Q: The target is replication initiation protein RepC from Erythrobacter donghaensis, with this sequence: MTRKEAHLLFTSGREFIPATDDHQDWIIAACDIGKKLNINPRLMAKGFETLGIEQMLWGLHIVQWRVTEGMIDKNAGAYFNGMLRKAQTNELDLDRTIWGIRTEMGLRN

The starting antibody Fv, numbered sequentially along each chain, is: VH: QVQLVQSGAEVKKPGASVKLSCKASGYTFTDNDMNWVRQAPGQGLEWIGRIDFDAGDTSYAQKFQGRATLTADESTSTAYMELSSLRSEDTAVYFCARDLFKKDSGFFDYWGQGTLVTVSS VL: DIQMTQSPSSLSASVGDRVTITCRASQSIRILLNWYQQKPGKAPKLLIYAVSILKSGVPSRFSGSGSGTDFTLTISSLQPEDFATYYCQQTSLYQVTFGQGTKVEIK

The predicted pose of the binder on its target:
């Protein structure tokens, strides 16, 4: 997932797409999403330490998008924790999830 | 388990050089940047520099540019810090510290036990 | 270089007290600020990174806040094992500087 692709996909979360590919900008962007979604600090730590910077950012973008689309209501942290449990058991596939979202939105490439 | 084990204490005279080692275990050595931080007796923490093992890039605090040299041996998972032209004010405990994220974050999650370097005439 | 100034330099408090330590950067570091605890003769221990993210295994009585230039570490109910020196540290612009430290003594 590139920043350009994210800009096309996450239309409700464009303010959280980092300006550069600098890792520090990605950490800041992830933290900004976590604050908006009111994800608690321990869960943020679990996310970063489980997923690393890149998957953390895109995982949080997926949660933010699903909240905005009304697919998950008031339990952003619980949804995100579910993603982390899947990552810890090697059952998480963010690329497949992103592909599904692109297809749903009609962004076929 | 992540462990950083540092070489033993050193006593040096002014003008000498010292080369300290930090052996890493419990993770893939080249996955994370290694940093060096020192602490003079009764004083605070002072960052010396960082080495990125993938690119071989080094960065130094301005104060140490030209005196500190960071290297690594990937085959032994060991990072090294060499400090030249030692003075008494270089007397300190020297720590190696791993970056929590793989690159350029500056968030030090694991630290070595420290190596005391004493510079005296 | 970005200078980090901690306040106070030292404090004494009783078990159960709420303790607040502040850290000020000479220019904006956004949220690229961490907190460490160091006990005598030991290496520093990462408590909090990116202002408010609580490192795994760190007790929930520790919390952090702030952005830009002004930052705070709070211990909500001081415990005997919290007797230590605390350092803030910035990592903006790929340079690292630490505050001078705050020594917390328990009465």
């Amino acid at each position: 997932m590139t920043r350009k692709e994210a800009h096309l996909l996450f239309t409700s979360g464009r303010e959280f797409i980092p300006a550069t590919d600098d890792h520090q900008d990605w950490i800041i962007a992830a933290c900004d999403i976590g604050k908006k979604l009111n994800i608690n600090p321990r869960l943020m730590a679990k996310g970063f330490e489980t997923l690393g910077i890149e998957q953390m950012l895109w995982g949080l973008h997926i949660v933010q998008w699903r909240v905005t689309e009304g697919m998950i209501d008031k339990n952003a942290g619980a949804y995100f924790n579910g993603m982390l449990r899947k990552a810890q058991t090697n059952e998480l596939d963010l690329d497949r999830t992103i592909w599904g979202i692109r297809t749903e939105m009609g962004l076929r490439n | 388990q992540v462990q950083l084990v540092q070489s033993g204490a050193e006593v040096k005279k002014p003008g000498a050089s010292v080369k300290l080692s930090c052996k890493a275990s419990g993770y893939t050595f080249t996955d994370n940047d290694m940093n060096w931080v020192r602490q003079a007796p009764g004083q605070g923490l002072e960052w010396i520099g960082r080495i990125d093992f993938d690119a071989g890039d080094t960065s130094y605090a301005q104060k140490f540019q030209g005196r500190a040299t960071l290297t690594a041996d990937e085959s032994t998972s060991t990072a090294y810090m060499e400090l030249s032209s030692l003075r008494s004010e270089d007397t300190a405990v020297y720590f190696c510290a791993r970056d929590l994220f793989k690159k350029d974050s500056g968030f030090f999650d694991y630290w070595g036990q420290g190596t005391l370097v004493t510079v005296s005439s | 270089d970005i200078q980090m100034t901690q306040s106070p330099s030292s404090l004494s408090a009783s078990v159960g007290d709420r303790v607040t330590i502040t850290c000020r950067a000479s220019q904006s570091i956004r949220i690229l600020l961490n907190w460490y605890q160091q006990k005598p003769g030991k290496a520093p221990k990462l408590l909090i990174y990116a202002v408010s993210i609580l490192k795994s295994g760190v007790p929930s009585r520790f919390s952090g806040s702030g952005s830009g230039t002004d930052f705070t570490l709070t211990i909500s109910s001081l415990q005997p094992e919290d007797f230590a020196t605390y350092y803030c540290q910035q990592t903006s612009l790929y340079q690292v500087t630490f505050g001078q430290g705050t020594k917390v003594e328990i009465k």

A: All structures here, and all verdicts on whether a change strengthens, weakens or maintains binding, are computed rather than measured.

Q: What happens with light L32Q+Y49T+K55R?

A: Predicted affinity decreases sharply. In the starting design, light Leu32 in CDR-L1 packs on target Gln24 and Ile28. Light Tyr49, a framework residue, lies against target Ala45 and Phe48 and hydrogen-bonds to target Glu49, which also forms a salt bridge with light Lys55. The mutant cannot be placed reliably on the target, so its contacts are unknown. Losing nonpolar and aromatic surface is a plausible cause, though no substitution can be singled out. The starting sequence remains the working design.

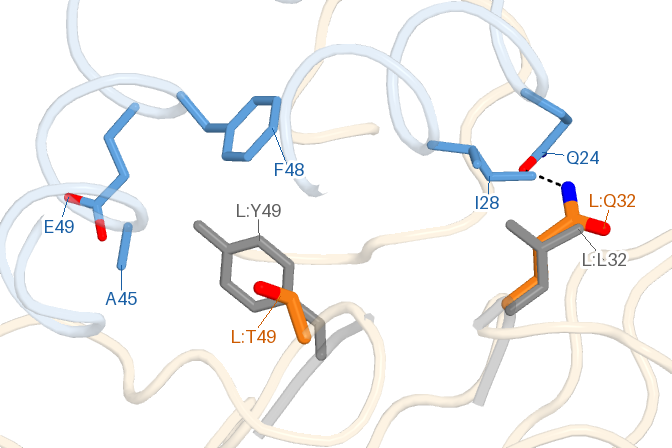
Light L32Q and Y49T are shown with target Gln24, Ile28, Ala45, Phe48 and Glu49, with old side chains gray, new ones orange and target residues blue. Each close-up shows one of several predicted models, with close polar atoms joined by dashes; only those that persist from model to model count as bonds in the text.

Q: How does light I53L fare?

A: Predicted affinity increases. Light Ile53 in CDR-L2 rests on target Met44, Ala45 and Phe48. Leucine keeps the methionine and phenylalanine and touches target Pro41 in place of the alanine, while light Tyr49 gains a hydrogen bond to the backbone of target Ala45. Leucine is similarly hydrophobic but branches farther from the backbone, which may suit this nonpolar helical surface better. This mutant becomes the working design.

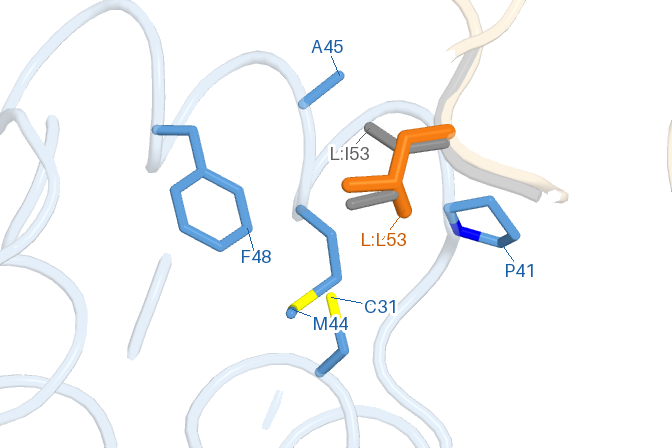
Light I53L is shown near target Cys31, Pro41, Met44, Ala45 and Phe48.

Q: What about heavy F101Y with light T91V+Y94H?

A: The combination decreases predicted affinity and is set aside. Heavy Phe101 in CDR-H3 packs on target Ile27, Phe48, Gly52 and Ile53, and tyrosine loses the contact with Ile27. In CDR-L3, light Val91 preserves the backbone hydrogen bond to target Gln24, and light His94 still hydrogen-bonds to target Asp22. Elsewhere, light Tyr49 gains packing on target Phe48 but loses its bond to target Glu49. A hydroxyl may be unwelcome in the nonpolar patch around heavy position 101, but that substitution is not isolated.

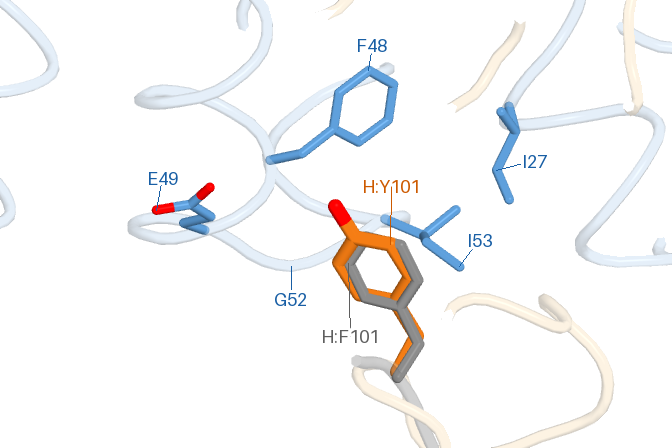
Heavy F101Y is shown among target Ile27, Phe48, Glu49, Gly52 and Ile53.

Q: What does light R30L+L54F do?

A: It brings a large decrease in predicted affinity. Light Arg30 in CDR-L1 forms a salt bridge with target Asp25 and packs on target Ile28, and uncharged leucine keeps only the packing. Light Leu54 touches target Arg42, and phenylalanine extends to target Pro41 too. However, neighboring light Lys55 and Ser56 lose their packing and hydrogen bond with target Glu49, suggesting that the ring disturbs CDR-L2. Either substitution could be responsible, and neither is kept.

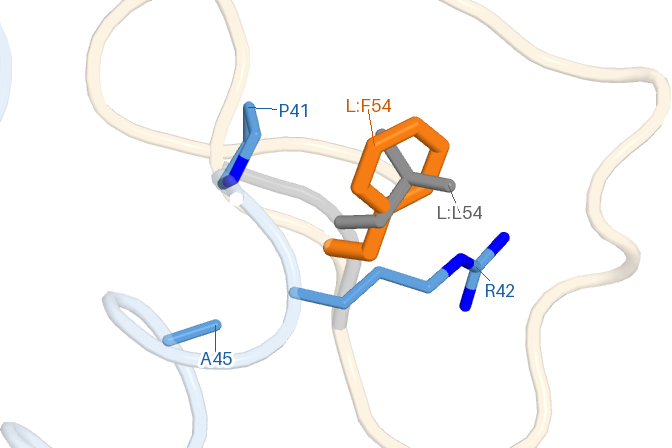
Light L54F is shown beside target Pro41, Arg42 and Ala45.

Q: And light Y49G on its own?

A: Predicted affinity decreases, so the tyrosine stays. Light Tyr49 packs on target Ala45 and hydrogen-bonds to both that residue's backbone and target Glu49. Glycine, lacking a side chain, makes no lasting contact, and heavy Phe107 also comes away from target Ile27. The tyrosine appears useful because it offers both a ring for packing and a hydroxyl for hydrogen bonding.

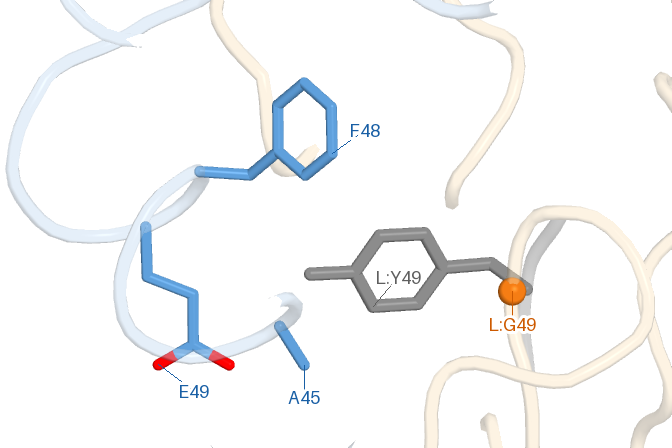
Light Y49G is shown with target Ala45, Phe48 and Glu49.

Q: What comes of heavy K103N with light R30Y+L54F?

A: Predicted affinity decreases steeply, and the working design stands. Heavy Asn103 in CDR-H3 packs on target His23 as the lysine does. Light Tyr30 retains neither the salt bridge to target Asp25 nor the packing on target Ile28. Light Phe54 again touches target Pro41 and Arg42, and light Lys55 and Ser56 again lose their contacts with target Glu49, although light Pro59 gains a backbone hydrogen bond to target Arg42. The repetition casts suspicion on the phenylalanine, but both mutants also remove light Arg30.

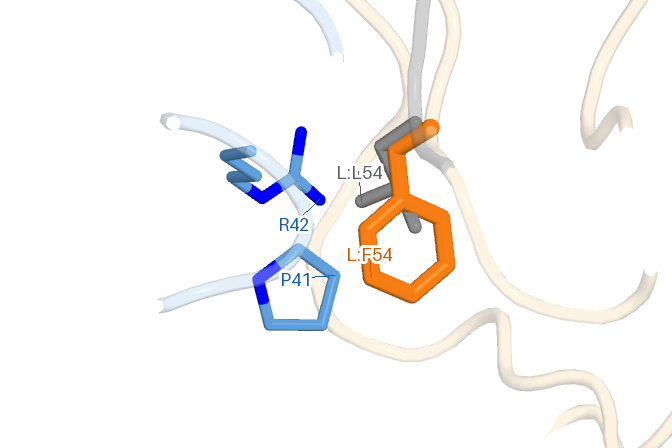
Light L54F is shown next to target Pro41 and Arg42.

Q: How does heavy K103I compare with the working design?

A: It decreases predicted affinity and is dropped. Heavy Lys103 lies against target His23, whereas isoleucine only grazes it. A long, flexible side chain probably reaches the histidine more easily than a short, branched one, so greater hydrophobicity is no advantage in itself.

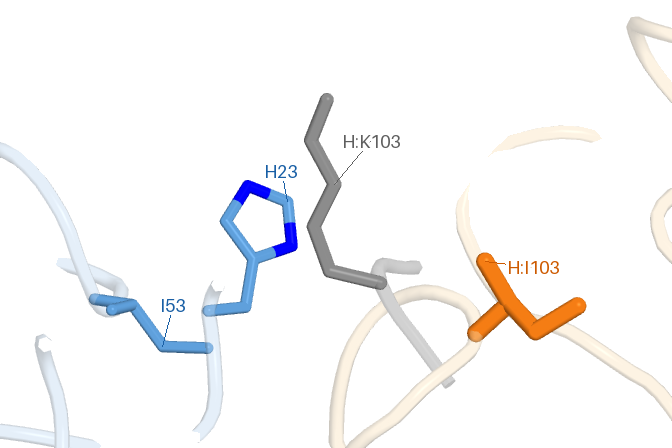
Heavy K103I is shown with target His23 and Ile53.

Q: What is the effect of heavy D104G+S105R?

A: The pair increases predicted affinity. Before the change, these CDR-H3 residues hardly engage the target: heavy Asp104 brushes target Gln24, and heavy Ser105 brushes target Gln24 and Ile27. Now heavy Gly104 makes a backbone hydrogen bond to target Gln24, while heavy Arg105 packs on and hydrogen-bonds to the same glutamine and forms a salt bridge with Asp22 in a target loop. Light Tyr94 gives up its bond to that aspartate, and light Tyr49 gains packing on target Phe48.

Removing a negative charge and adding a positive one plausibly suits this acidic stretch, and glycine may let the loop adjust. The credit belongs to the pair, and both enter the working design.

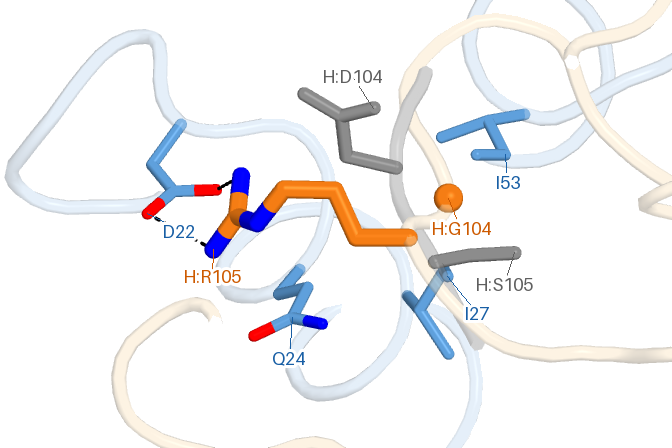
Heavy S105R and D104G are shown near target Asp22, Gln24, Ile27 and Ile53.

Q: What about heavy T58I+F101L with light Y94S?

A: Predicted affinity is essentially unchanged. Heavy position 58 in CDR-H2 has no persistent target contact with either side chain. Heavy Leu101 keeps the packing on target Phe48 and Ile53 but loses target Ile27, and light Ser94 gives up only a faint touch on target Asp22. Heavy Arg105 now bonds to target Gln24 through the backbone. An aromatic ring seems dispensable at heavy position 101, at least in this combination. The substitutions are not adopted.

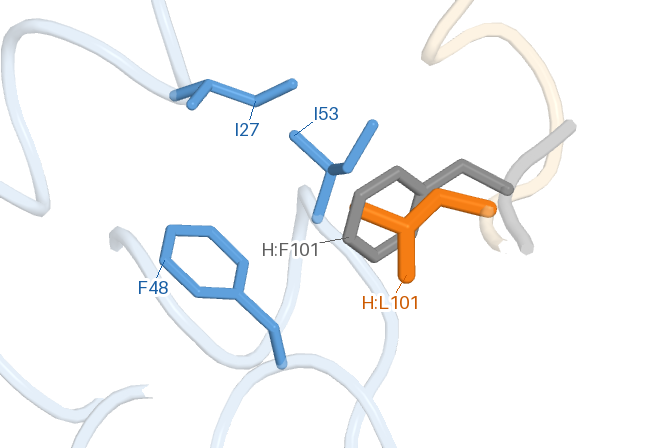
Heavy F101L is shown against target Ile27, Phe48 and Ile53.

Q: How does light Y49D+L53Q+L54F turn out?

A: There is a large decrease in predicted affinity, and no dependable bound structure emerges. In the working design, light Tyr49, Leu53 and Leu54 together cover target Pro41, Arg42, Ala45, Phe48 and Glu49. Aspartate could be repelled by target Glu49, glutamine would put a polar group on a nonpolar patch, and phenylalanine adds bulk. These remain inferences from chemistry, and the mutant is discarded.

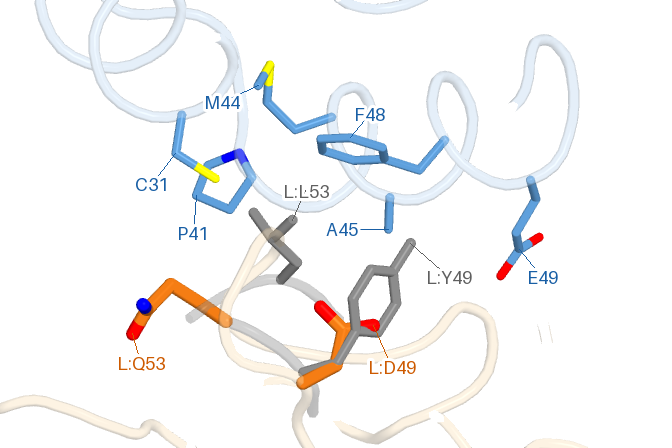
Light L53Q and Y49D are shown with target Cys31, Pro41, Met44, Ala45, Phe48 and Glu49.

Q: What does light Y94F do alone?

A: It leaves predicted affinity about the same. Light Tyr94 makes only glancing contact with target Asp22 in the working design, and phenylalanine makes no consistent contact. The hydroxyl evidently contributes little here, and the working design carries on with tyrosine.

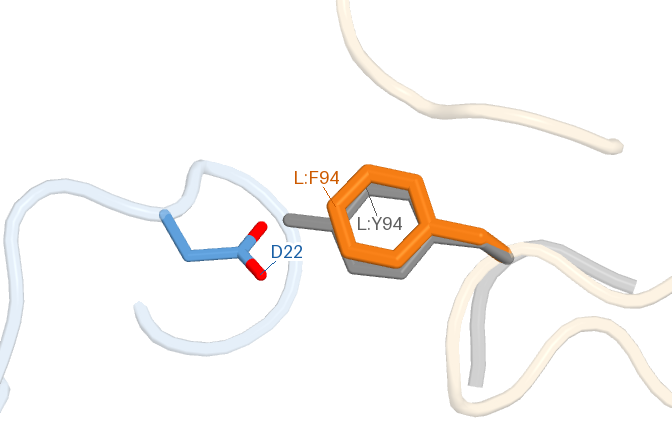
Light Y94F is shown near target Asp22.

Q: And light V51A+L54V+S92Y?

A: Predicted affinity increases, making this the working design. The substituted residues barely change their own contacts: light position 51 stays off the target, light Val54 packs on target Arg42 as leucine does, and light Tyr92 skims target Gln24 as serine does.

The differences lie elsewhere. Light Leu53 gains packing on target Cys31, light Leu93 makes a backbone hydrogen bond to target Gln24, and light Tyr94 bonds to target Asp22 again. Meanwhile heavy Phe101 leaves target Ile27, heavy Gly104 loses its bond to target Gln24, and heavy Arg105 loses its salt bridge. The light chain may be settling into a better fit, but the contacts do not reveal which substitution helps.

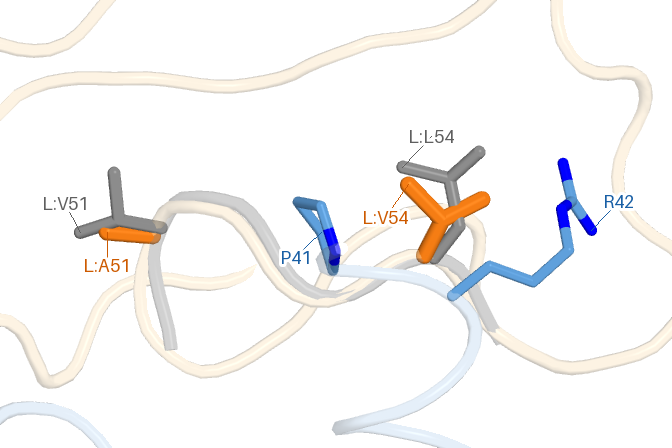
Light L54V and V51A are shown with target Pro41 and Arg42.

Q: What happens with heavy F107S and light R30W+Y49D?

A: Predicted affinity decreases greatly, and the mutant's position on the target is too uncertain to read contacts from. It removes heavy Phe107, which packs on target Ile27, light Arg30, which engages target Asp25 and Ile28, and light Tyr49, which engages target Ala45 and Glu49. Stripping packing and charge pairing from separate parts of the interface probably leaves too little support. None of it is carried forward.

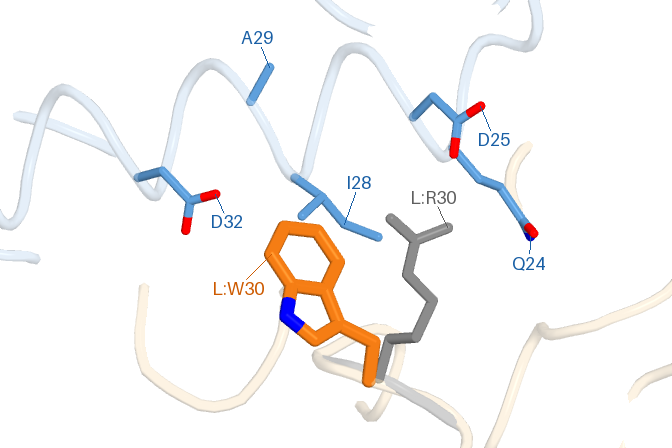
Light R30W, with the mutant overlaid on the earlier design's pose, is shown near target Gln24, Asp25, Ile28, Ala29 and Asp32.

Q: How about heavy D109A with light V54L+Y94T?

A: This mutant decreases predicted affinity and is not kept. Heavy position 109 in CDR-H3 has no stable target contact either way, and the restored light Leu54 packs on target Arg42 just as valine does. Light Thr94 loses the tyrosine's hydrogen bond to target Asp22 and its packing on target Asp22 and Gln24, though heavy Arg105 picks up both residues. With one side chain standing in for another, the contacts do not clearly explain the decrease.

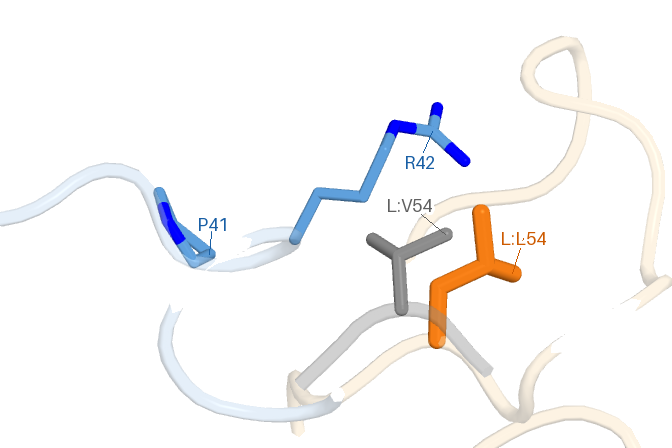
Light V54L is shown beside target Pro41 and Arg42.

Q: What results from heavy D33N with light Y94K?

A: Predicted affinity holds roughly steady, so the working design is retained. Heavy position 33 in CDR-H1 stays clear of the target. Light Lys94 loses the tyrosine's contacts with target Asp22 and Gln24, but heavy Arg105 engages both, and heavy Phe101 returns to target Ile27. Light Arg30 loses its salt bridge to target Asp25, and light Leu93 its backbone bond to target Gln24. Gains and losses seem to balance, suggesting that neither light Tyr94 nor that salt bridge is indispensable.

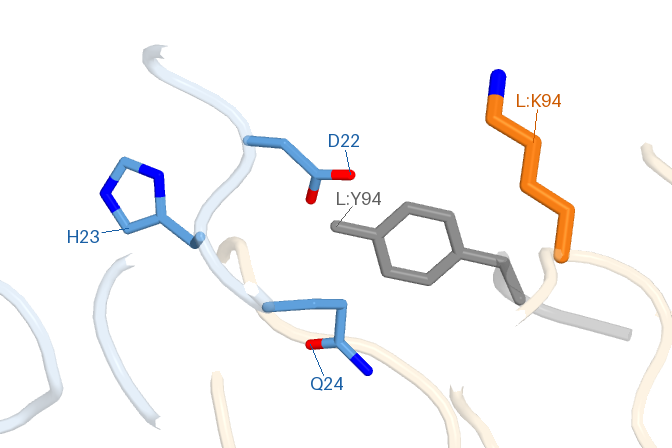
Light Y94K is shown with target Asp22, His23 and Gln24.

Q: Which design is best overall?

A: The one carrying heavy D104G+S105R and light V51A+I53L+L54V+S92Y. Its predicted affinity is far higher than the starting design's, and its interface is modelled with confidence. Its sequence is: VH: QVQLVQSGAEVKKPGASVKLSCKASGYTFTDNDMNWVRQAPGQGLEWIGRIDFDAGDTSYAQKFQGRATLTADESTSTAYMELSSLRSEDTAVYFCARDLFKKGRGFFDYWGQGTLVTVSS VL: DIQMTQSPSSLSASVGDRVTITCRASQSIRILLNWYQQKPGKAPKLLIYAASLVKSGVPSRFSGSGSGTDFTLTISSLQPEDFATYYCQQTYLYQVTFGQGTKVEIK

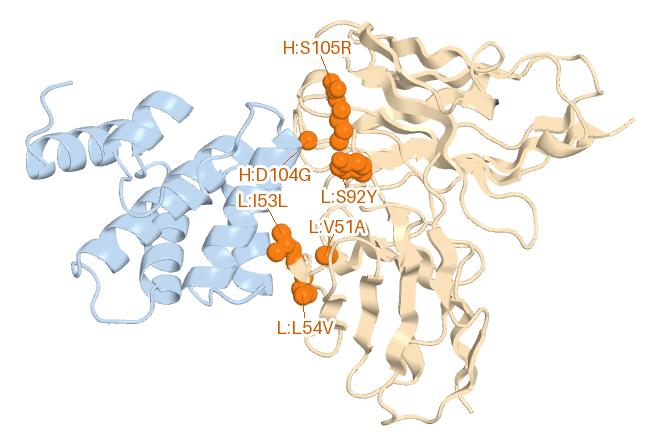
The whole final complex is shown with the target pale blue, the binder pale orange and side chains that differ from the start as orange spheres.

Q: What does this target want from a binder?

A: The predictions favor hydrophobic side chains on its helices, with polar partners alongside. Light position 53 prefers leucine to isoleucine against target Cys31, Met44, Ala45 and Phe48, and light Tyr49 supplies packing and hydrogen bonds at target Ala45 and Glu49. Heavy position 101 suits phenylalanine, or apparently leucine, against target Phe48 and Ile53. Heavy Phe107 and light Ile31 and Leu32 extend the packing over target Gln24, Ile27, Ile28 and Cys31.

Around the acidic residues, the predictions favor keeping light Arg30 near target Asp25 and light Lys55 and Ser56 near target Glu49. Heavy Gly104 with Arg105 is favored near target Asp22, although their contacts vary. Target Gln24 takes backbone hydrogen bonds from CDR-L3, and target His23 is better served by lysine than isoleucine at heavy position 103. Light position 54 suits a modest aliphatic side chain beside target Arg42, while light position 94 tolerates several kinds.

The clearest things to avoid are removing the light Tyr49 side chain and putting isoleucine at heavy position 103. Phenylalanine at light position 54, replacements for light Arg30 and polar residues on the hydrophobic patches also accompany decreases in predicted affinity, though only in combination with other substitutions.